# An antibody Fv against a GIY-YIG domain protein

A tryptophan on one of the target's loops was the landmark of this site, offering a broad ring for packing and an NH for hydrogen bonding. The target was a GIY-YIG domain-containing protein from a marine sediment metagenome, and the binder was an antibody Fv. All structures and binding outcomes here were computed, not measured.

Target sequence: MPLADLLMERFKVRTRAVENPKAVTKAKDTAQIILSNNPNRLGFVIVNLGAEVCYVGLTREIEAATRGIRLDANGGIVSMIWDEDFDMVAWGWWIIAASGTPAVYCIEIVEY

Starting Fv: VH: QVQLVQSGAEVKKPGSSVKVSCKASGYSFSNYNNHWVRQAPGQGLEWIGYINPLQDLAEYNQKFKDKATITADESTNTAYMELSSLRSEDTAVYYCARQLPGLDYWGQGTLVTVSS VL: DIQMTQSPSTLSASVGDRVTITCSASSSINNLHWYQQKPGKAPKLLIYTASNLASGVPARFSGSGSGTEFTLTISSLQPDDFATYYCHQDNDLPFTFGQGTKVEVK

Modelled complex:
């Protein structure tokens, strides 16, 4: 049985992946939204593709090295999925850069 | 059915304040950001800010940070926006709206008129 | 701030016409939405995230675009479609709307 048929049969949902190339555009240590609050989000991946360290968190209250999930330069990653990480998947996520304007790549799984 | 019902129209003097309410029903209020958008007569839409009721966390358009205060009461499923130090240019229809990708449900709007 | 510029500001059209409205963002965005507003009414969501039709919206409405250029299309204009249309981004704070496009009877 294809996964889409299983999801519809068991959970009555359709899902899709959305790819979002982004960048940190705010000044050093200034928080910006990287994922908007979305109650339909079931999972996500955030990858730091840039040469500068990033930190992500659930509010604008992020501090380099002391408050936030560190995304190392050149491939630092965080991923979450609804059935392991629960409500955090659907919340808004914020990011700061230690410097520069690093590129950040996002993939989201959403129901529709 | 999802519904957002706002408080009634207000006529205010310059320098006073007003508090507009937005009562939600038909959905899990605390799980959605609630936004405020204004529209001056004959003008376009202007975003004021939002609140995340679960986190009790509001974000504002910098233009309105000293004008508007957005709050939420989870026990009554109601969002509020208070406008302070009212001036004539604050005359507008004020809408509340629910965020799901985009603003998918809107209140009926509240006309606030500021005149001497 | 991301500025949203719509074109045209006013459009005269007849029932049955194909109508195209464009929205340009001052920097690249992904979260672009379209709303319809009639006089005295709240806006109504038509299209979310550039190309997804909102619930209950007729199939004659479609959205396309990415990056900085987005388009709302009405394939065959109906009498109910004479209204003002707004684009909106909730990609970066502050969230912003385009200035609006009024579609009126030719």
């Amino acid at each position: 049985m294809p996964l889409a048929d299983l999801l519809m049969e068991r959970f009555k949902v359709r899902t899709r992946a959305v790819e979002n190339p982004k960048a940190v555009t705010k000044a050093k240590d200034t928080a910006q939204i990287i994922l908007s609050n979305n109650p339909n989000r079931l999972g996500f991946v955030i990858v730091n593709l840039g040469a500068e360290v990033c930190y992500v968190g659930l509010t604008r209250e992020i501090e380099a090295a002391t408050r936030g999930i560190r995304l190392d330069a050149n491939g630092g990653i965080v991923s979450m999925i609804w059935d392991e990480d629960f409500d955090m998947v659907a919340w808004g996520w914020w990011i700061i850069a230690a410097s520069g304007t690093p590129a950040v790549y996002c993939i989201e799984i959403v129901e529709y | 059915q999802v519904q957002l019902v706002q408080s009634g129209a207000e006529v205010k003097k310059p320098g006073s304040s007003v508090k507009v309410s937005c009562k939600a029903s038909g959905y899990s209020f605390s799980n959605y950001n609630n936004h405020w958008v204004r529209q001056a007569p004959g003008q376009g839409l202007e975003w004021i800010g939002y609140i995340n009721p679960l986190q009790d966390l509001a974000e504002y358009n910098q233009k309105f940070k000293d004008k508007a205060t957005i709050t939420a009461d989870e026990s009554t499923n109601t969002a509020y926006m208070e406008l302070s130090s009212l001036r004539s240019e604050d005359t507008a229809v004020y809408y509340c709206a629910r965020q799901l990708p985009g603003l998918d449900y809107w209140g009926q709007g509240t006309l606030v008129t500021v005149s001497s | 701030d991301i500025q949203m510029t719509q074109s045209p500001s006013t459009l005269s059209a007849s029932v049955g016409d194909r109508v195209t409205i464009t929205c340009s963002a001052s920097s690249s965005i992904n979260n672009l939405h379209w709303y319809q507003q009639k006089p005295g009414k709240a806006p109504k969501l038509l299209i979310y995230t550039a190309s997804n039709l909102a619930s209950g919206v007729p199939a004659r409405f479609s959205g396309s675009g990415s990056g900085t250029e987005f388009t709302l299309t009405i394939s065959s204009l109906q009498p109910d479609d004479f209204a003002t249309y707004y684009c909106h981004q909730d990609n970066d704070l502050p969230f912003t709307f385009g200035q609006g496009t009024k579609v009126e009877v030719k």

Numbering is sequential along each chain. HC and LC mark the antibody's heavy and light chains, and unmarked residues belong to the target. Each mutant was built on and compared with the reference, the best design up to that point.

## The Trp91 and Pro39 loops

Predicted effect on affinity, HC Gln55Asn with LC Asn30Lys and Leu93Phe: strongly detrimental. The mutant had no reliable pose. In the reference, HC Gln55 hydrogen-bonded to the Leu58 backbone and lay against Trp91, while LC Leu93 packed on Ile33 and Trp94. Asparagine may have been too short and phenylalanine too bulky, and the new lysine may have been repelled by Lys22.

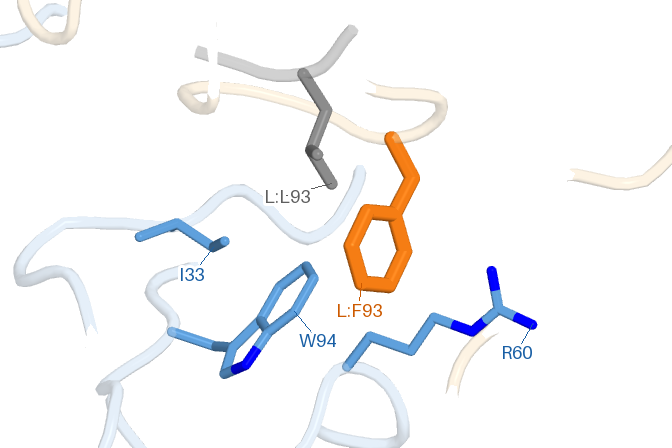
LC Leu93Phe beside Ile33, Arg60 and Trp94, with the old side chain gray, the new one orange and target residues blue. Dashes in these pictures mark polar contacts in a single prediction; some don't hold up in repeat predictions, and the text doesn't count them.

Predicted affinity class for HC Leu100Phe with LC Tyr48Lys and Asp92Lys: severely compromised. The complex could not be modelled with confidence. HC Leu100 had rested on Pro39, where a rigid ring may not have fitted. LC Tyr48 had grazed Arg16 and LC Asp92 had grazed Thr25, so both lysines probably approached an already basic surface.

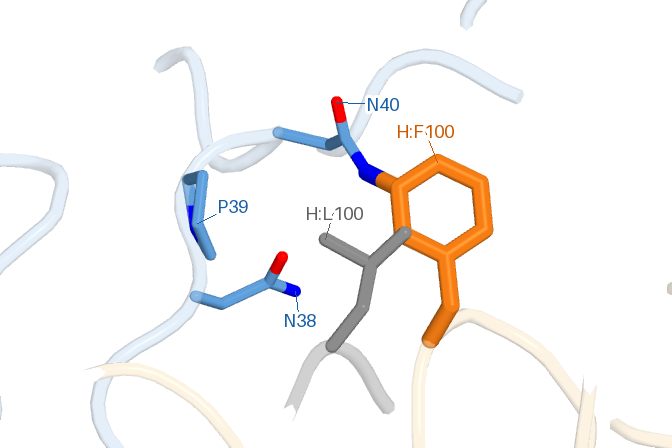
HC Leu100Phe beside Asn38, Pro39 and Asn40.

## The light chain and the lysine patch

In the presence of LC Asn30Asp, Asp90Glu and Asp92Glu, predicted binding appeared unaffected. LC Glu92 reached Lys26 and formed a salt bridge, but LC Glu90 lost the backbone hydrogen bond that the aspartate had made to Ser36. LC Asp30 only brushed Asn20 and Lys22. Gain and loss may have cancelled.

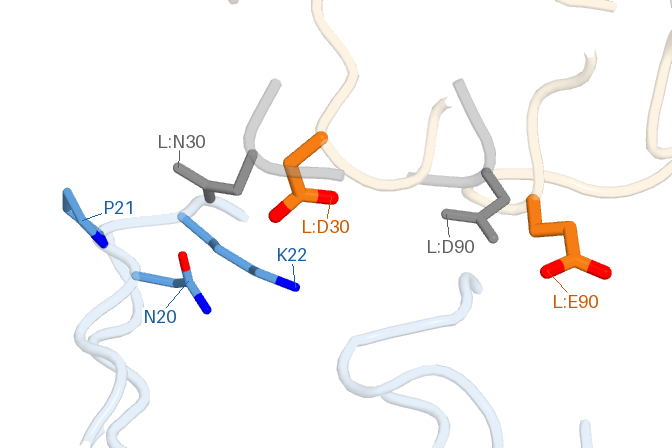
LC Asn30Asp and Asp90Glu, with Asn20, Pro21 and Lys22.

Following LC Ile29Val, Asn30Asp and Asp90Glu, the target was expected to be bound about as well as by the reference. This time LC Asp30 formed a salt bridge with Lys22. Neither LC Val29 nor LC Glu90 held a steady contact, and hydrogen bonds from HC Gln55 to Leu58 and from LC Asn31 to Ser36 disappeared, perhaps offsetting the bridge.

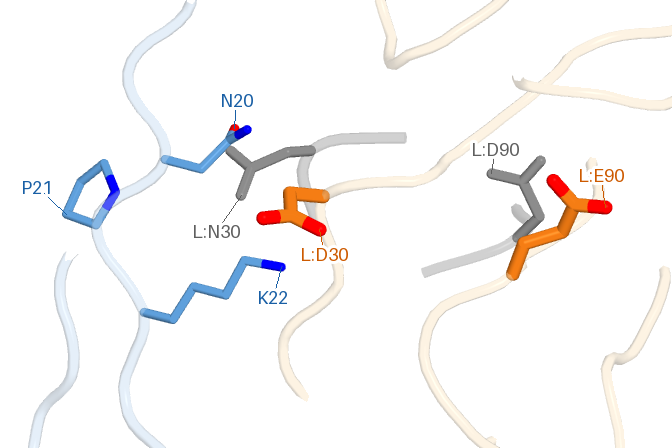
LC Asn30Asp and Asp90Glu in the LC Ile29Val mutant, with Asn20, Pro21 and Lys22.

## Arg60 and CDR-L3

HC Glu59Gln with LC Asn30His and Asn52Glu was flagged as probably far looser than the reference in the prediction. No dependable pose emerged. HC Glu59 had packed on Arg60 and Trp94 and formed a salt bridge with the arginine, which neutral glutamine cannot do. LC Asn52 had hydrogen-bonded to Arg16, so its replacement may also have mattered.

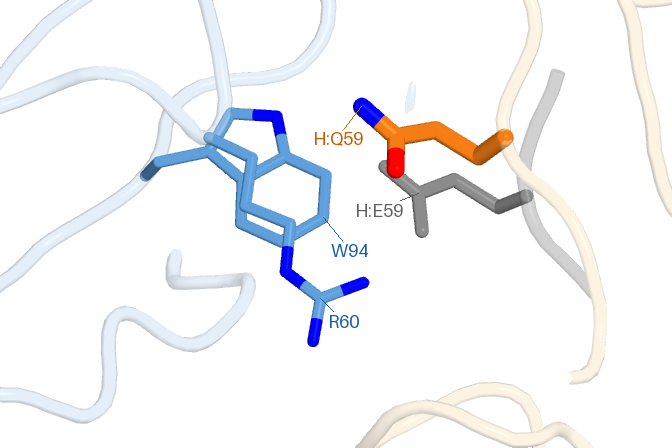
HC Glu59Gln beside Arg60 and Trp94.

Predicted effect on affinity, LC Tyr48Asp, Asp90His and Asn91Phe: strongly detrimental. The binding mode was unresolved. Two rings replaced small polar residues that had met Ser36 and skimmed Ile33, and may have crowded CDR-L3. Losing the framework tyrosine could also have disturbed the Fv itself.

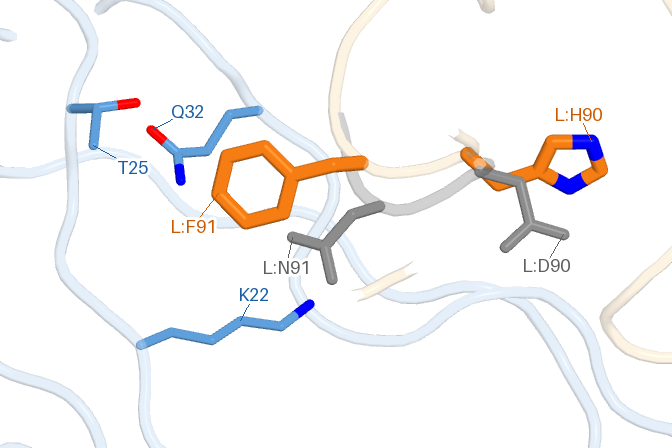
LC Asn91Phe and Asp90His, with Lys22, Thr25 and Gln32.

Predicted affinity class for HC Asn52Asp, Glu59Lys and Leu100Phe: severely compromised. Again there was no trustworthy pose. The lysine put a positive charge where Arg60 had found an acidic partner, a plausible cause, although the changes beside Asn37 and Pro39 could have contributed.

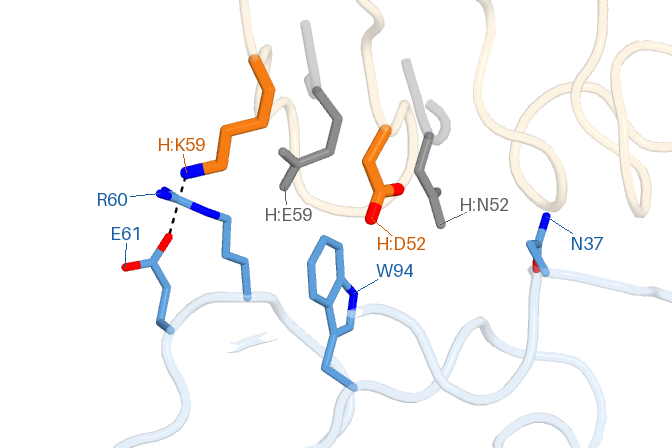
HC Glu59Lys and Asn52Asp, with Asn37, Arg60, Glu61 and Trp94.

In the presence of HC Glu59Asp with LC Asn30His and Asn91Arg, predicted binding appeared greatly diminished. The Fv could not be placed with confidence. Aspartate kept the charge but may have lacked the reach to pair with Arg60. Both LC substitutions also added bulk where asparagines had only skimmed the target. The starting design remained the reference.

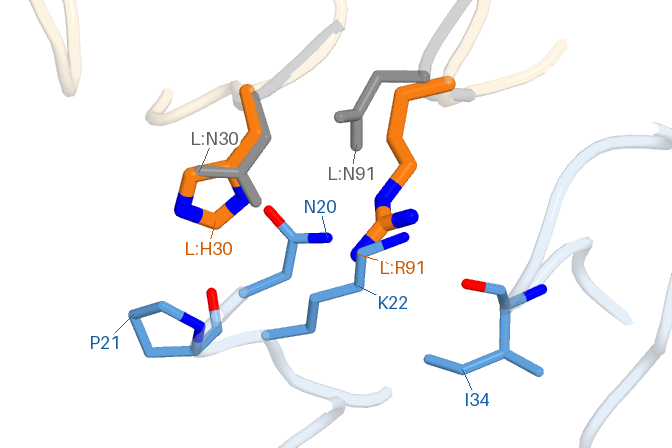
LC Asn30His and Asn91Arg laid onto the reference pose, with Asn20, Pro21, Lys22 and Ile34.

## CDR-H2 and Trp91

Following HC Leu54Gln with LC Asn30Asp and Leu93Ile, the target was expected to be bound better than by the reference. HC Gln54 kept the leucine's packing on Trp91 and added hydrogen bonds to Trp91 and Asp87. LC Asp30 paired with Lys22, and LC Ile93 still packed on Ile33 and Trp94. The glutamine's amide seemed well suited to this partly polar spot, though no substitution was tested alone. All three were carried forward in the new reference.

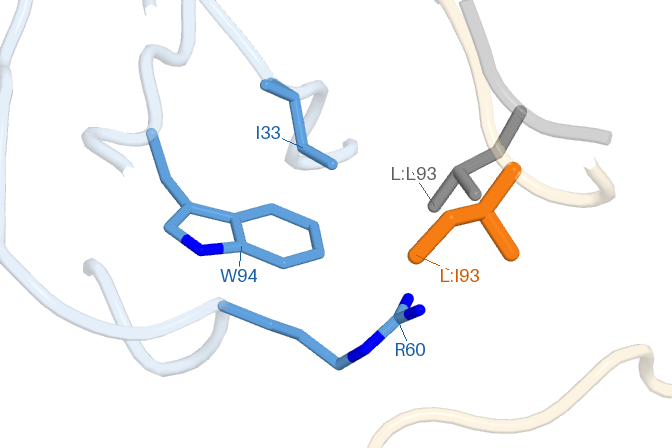
LC Leu93Ile beside Ile33, Arg60 and Trp94.

HC Gln55Asn, Leu57Asp and Gln99Asn were together flagged as probably far looser than the reference in the prediction. The pose was left uncertain. Shortening HC Gln55 again risked its bond to the Leu58 backbone, and aspartate replaced the nonpolar surface that HC Leu57 had laid on Thr59. HC Gln99 had made only glancing contacts.

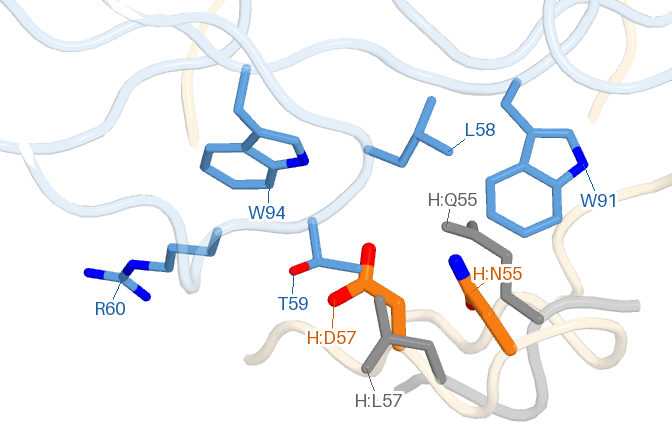
HC Gln55Asn and Leu57Asp, with Leu58, Thr59, Arg60, Trp91 and Trp94.

## CDR-H1 and the Asn37–Pro39 loop

Predicted effect on affinity, HC Asn31Lys and Ala58Leu with LC Ser51Asp: beneficial. Where the asparagine had hardly met the target, HC Lys31 packed on Pro39, presumably through its long aliphatic stem, and its backbone hydrogen-bonded to Asn37. The other two positions made no steady contact before or after.

The pose also shifted. HC Asn52 gained a hydrogen bond to Asn37, HC Glu59 packed on Arg60, and HC Leu100 moved from Pro39 to Asn38. LC Asp90 let go of Ser36, and LC Ile93 of Ile33. The gain could not be assigned to one substitution, and the whole mutant became the reference.

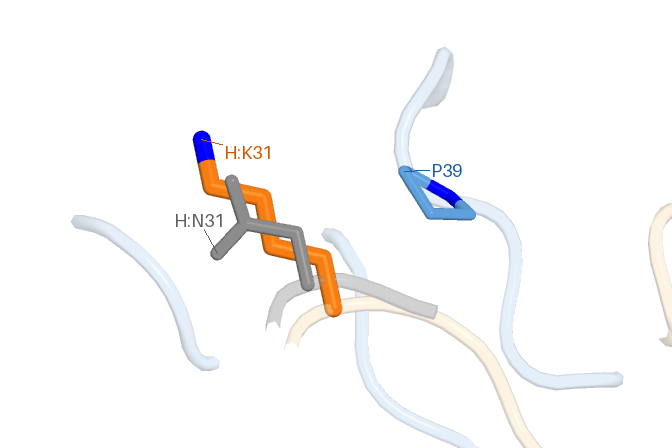
HC Asn31Lys beside Pro39.

Predicted affinity class for HC Tyr32Asp with LC Tyr48Trp and Asp92Leu: severely compromised. LC Leu92 packed on Lys26 and Gln32 but gave up the aspartate's salt bridge to Lys28. HC Asp32 still touched Pro39, though without a ring to lay against it, and LC Trp48 stayed peripheral. HC Lys31 traded Pro39 for a salt bridge with Asp87, and LC Asp30 traded Thr25 for one with Lys22. These new pairs apparently did not compensate.

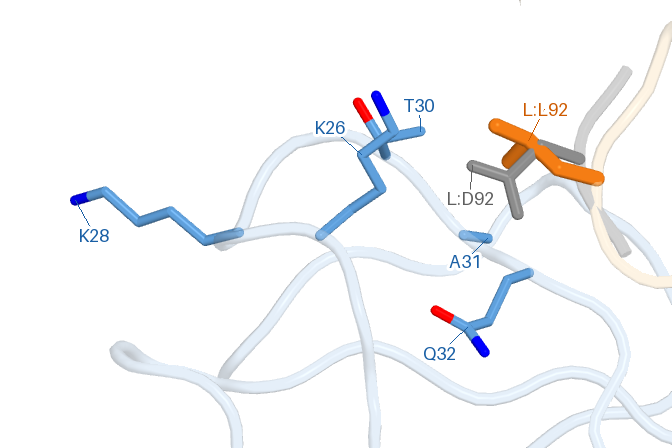
LC Asp92Leu, with Lys26, Lys28, Thr30, Ala31 and Gln32.

In the presence of HC Tyr32Asp with LC Thr49Pro and Asp51Glu, predicted binding appeared greatly diminished. HC Asp32 again stayed on Pro39, and neither LC position held a steady contact. HC Leu100 regained Pro39, but LC Asn91 lost its main-chain hydrogen bond with Ile33, and LC Ile93 left Arg60. This second drop with HC Asp32 suggested that Pro39 favored a ring, although the new proline may also have distorted CDR-L2.

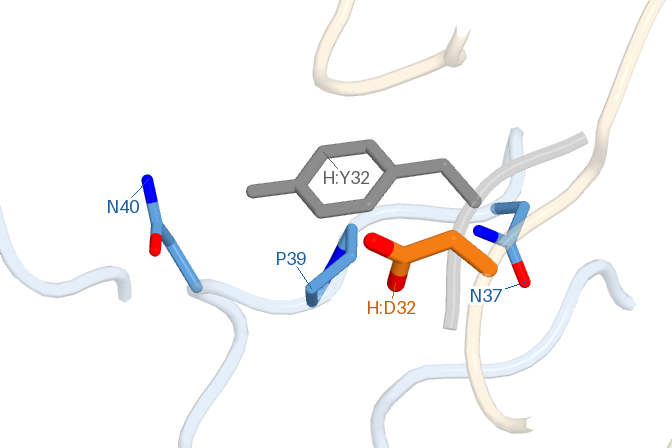
HC Tyr32Asp beside Asn37, Pro39 and Asn40.

## Arg60, Asn20 and Ile34

Following HC Glu59Arg with LC Tyr48His and Ile93Met, the target was expected to be bound far worse than by the reference. HC Arg59 formed a salt bridge with Glu61 in place of the one with Arg60, apparently a poor exchange. LC Met93 kept the packing on Arg60 and Trp94, LC His48 made no steady contact, and HC Pro101 came away from Asn38.

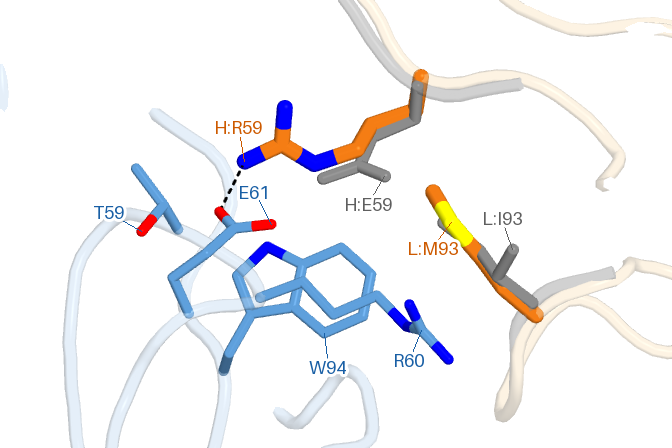
HC Glu59Arg and LC Ile93Met, with Thr59, Arg60, Glu61 and Trp94.

HC Tyr32Phe and Pro101Met with LC Asn31Tyr were flagged as probably tighter than the reference in the prediction. LC Tyr31 exchanged a hydrogen bond to Ser36 for packing on Asn20, Pro21 and Ile34, with hydrogen bonds to Asn20 and the Ile34 backbone. A ring tipped with a hydroxyl plausibly suited this mixed surface. HC Phe32 stayed on Pro39, suggesting that no hydroxyl was needed there. HC Met101 gave up the proline's packing on Asn38 and only brushed Asn20. All three were kept, their separate shares unknown.

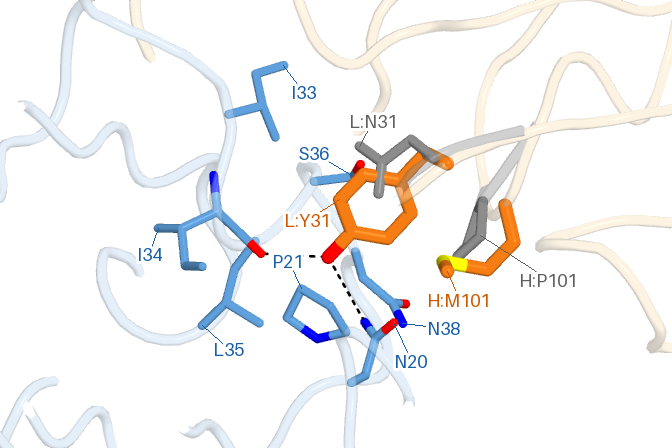
LC Asn31Tyr and HC Pro101Met, with Asn20, Pro21, Ile33, Ile34, Leu35, Ser36 and Asn38.

## The whole interface

That mutant was the best overall, with a confidently modelled interface and predicted binding far better than at the start.

Final Fv: VH: QVQLVQSGAEVKKPGSSVKVSCKASGYSFSKFNNHWVRQAPGQGLEWIGYINPQQDLLEYNQKFKDKATITADESTNTAYMELSSLRSEDTAVYYCARQLMGLDYWGQGTLVTVSS VL: DIQMTQSPSTLSASVGDRVTITCSASSSIDYLHWYQQKPGKAPKLLIYTADNLASGVPARFSGSGSGTEFTLTISSLQPDDFATYYCHQDNDIPFTFGQGTKVEVK

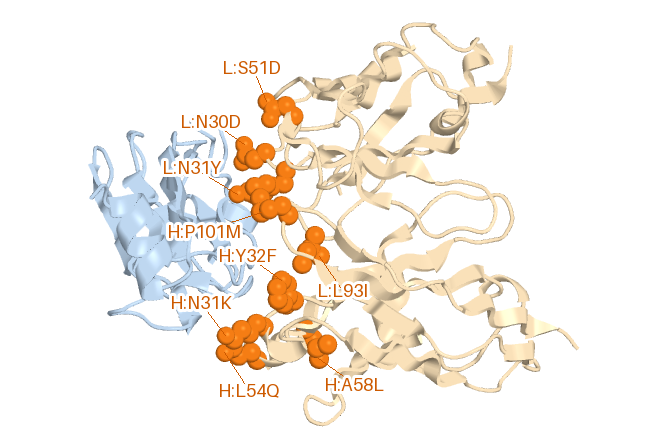
The final complex, with the target pale blue, the binder pale orange and side chains that differ from the start as orange spheres.

Substitutions always came in groups, so preferences at single positions were inferred. On the heavy chain, the predictions favored glutamines at HC 54 and 55 for packing on Trp91 and hydrogen bonding nearby, leucine at HC 57 on Thr59, and glutamate at HC 59 opposite Arg60. The Asn37–Pro39 loop was best met by lysine at HC 31, an aromatic ring at HC 32, asparagines at HC 33 and 52, and leucine at HC 100.

On the light chain, they favored tyrosine at LC 31 against Asn20, Pro21 and Ile34, and a branched aliphatic residue at LC 93 against Trp94. Acids suited the lysine-rich edge: in the final model, LC Asp51 paired with Lys22, LC Asp92 paired with Lys28, and LC Asp30 hydrogen-bonded to Thr25.

The changes to avoid were those seen only in mutants predicted to bind far worse: replacing HC Glu59 or LC Tyr48, shortening HC Gln55, aspartate at HC 32, phenylalanine at HC 100, bulky residues at LC 91, lysine or histidine at LC 30, and loss of the acid at LC 92.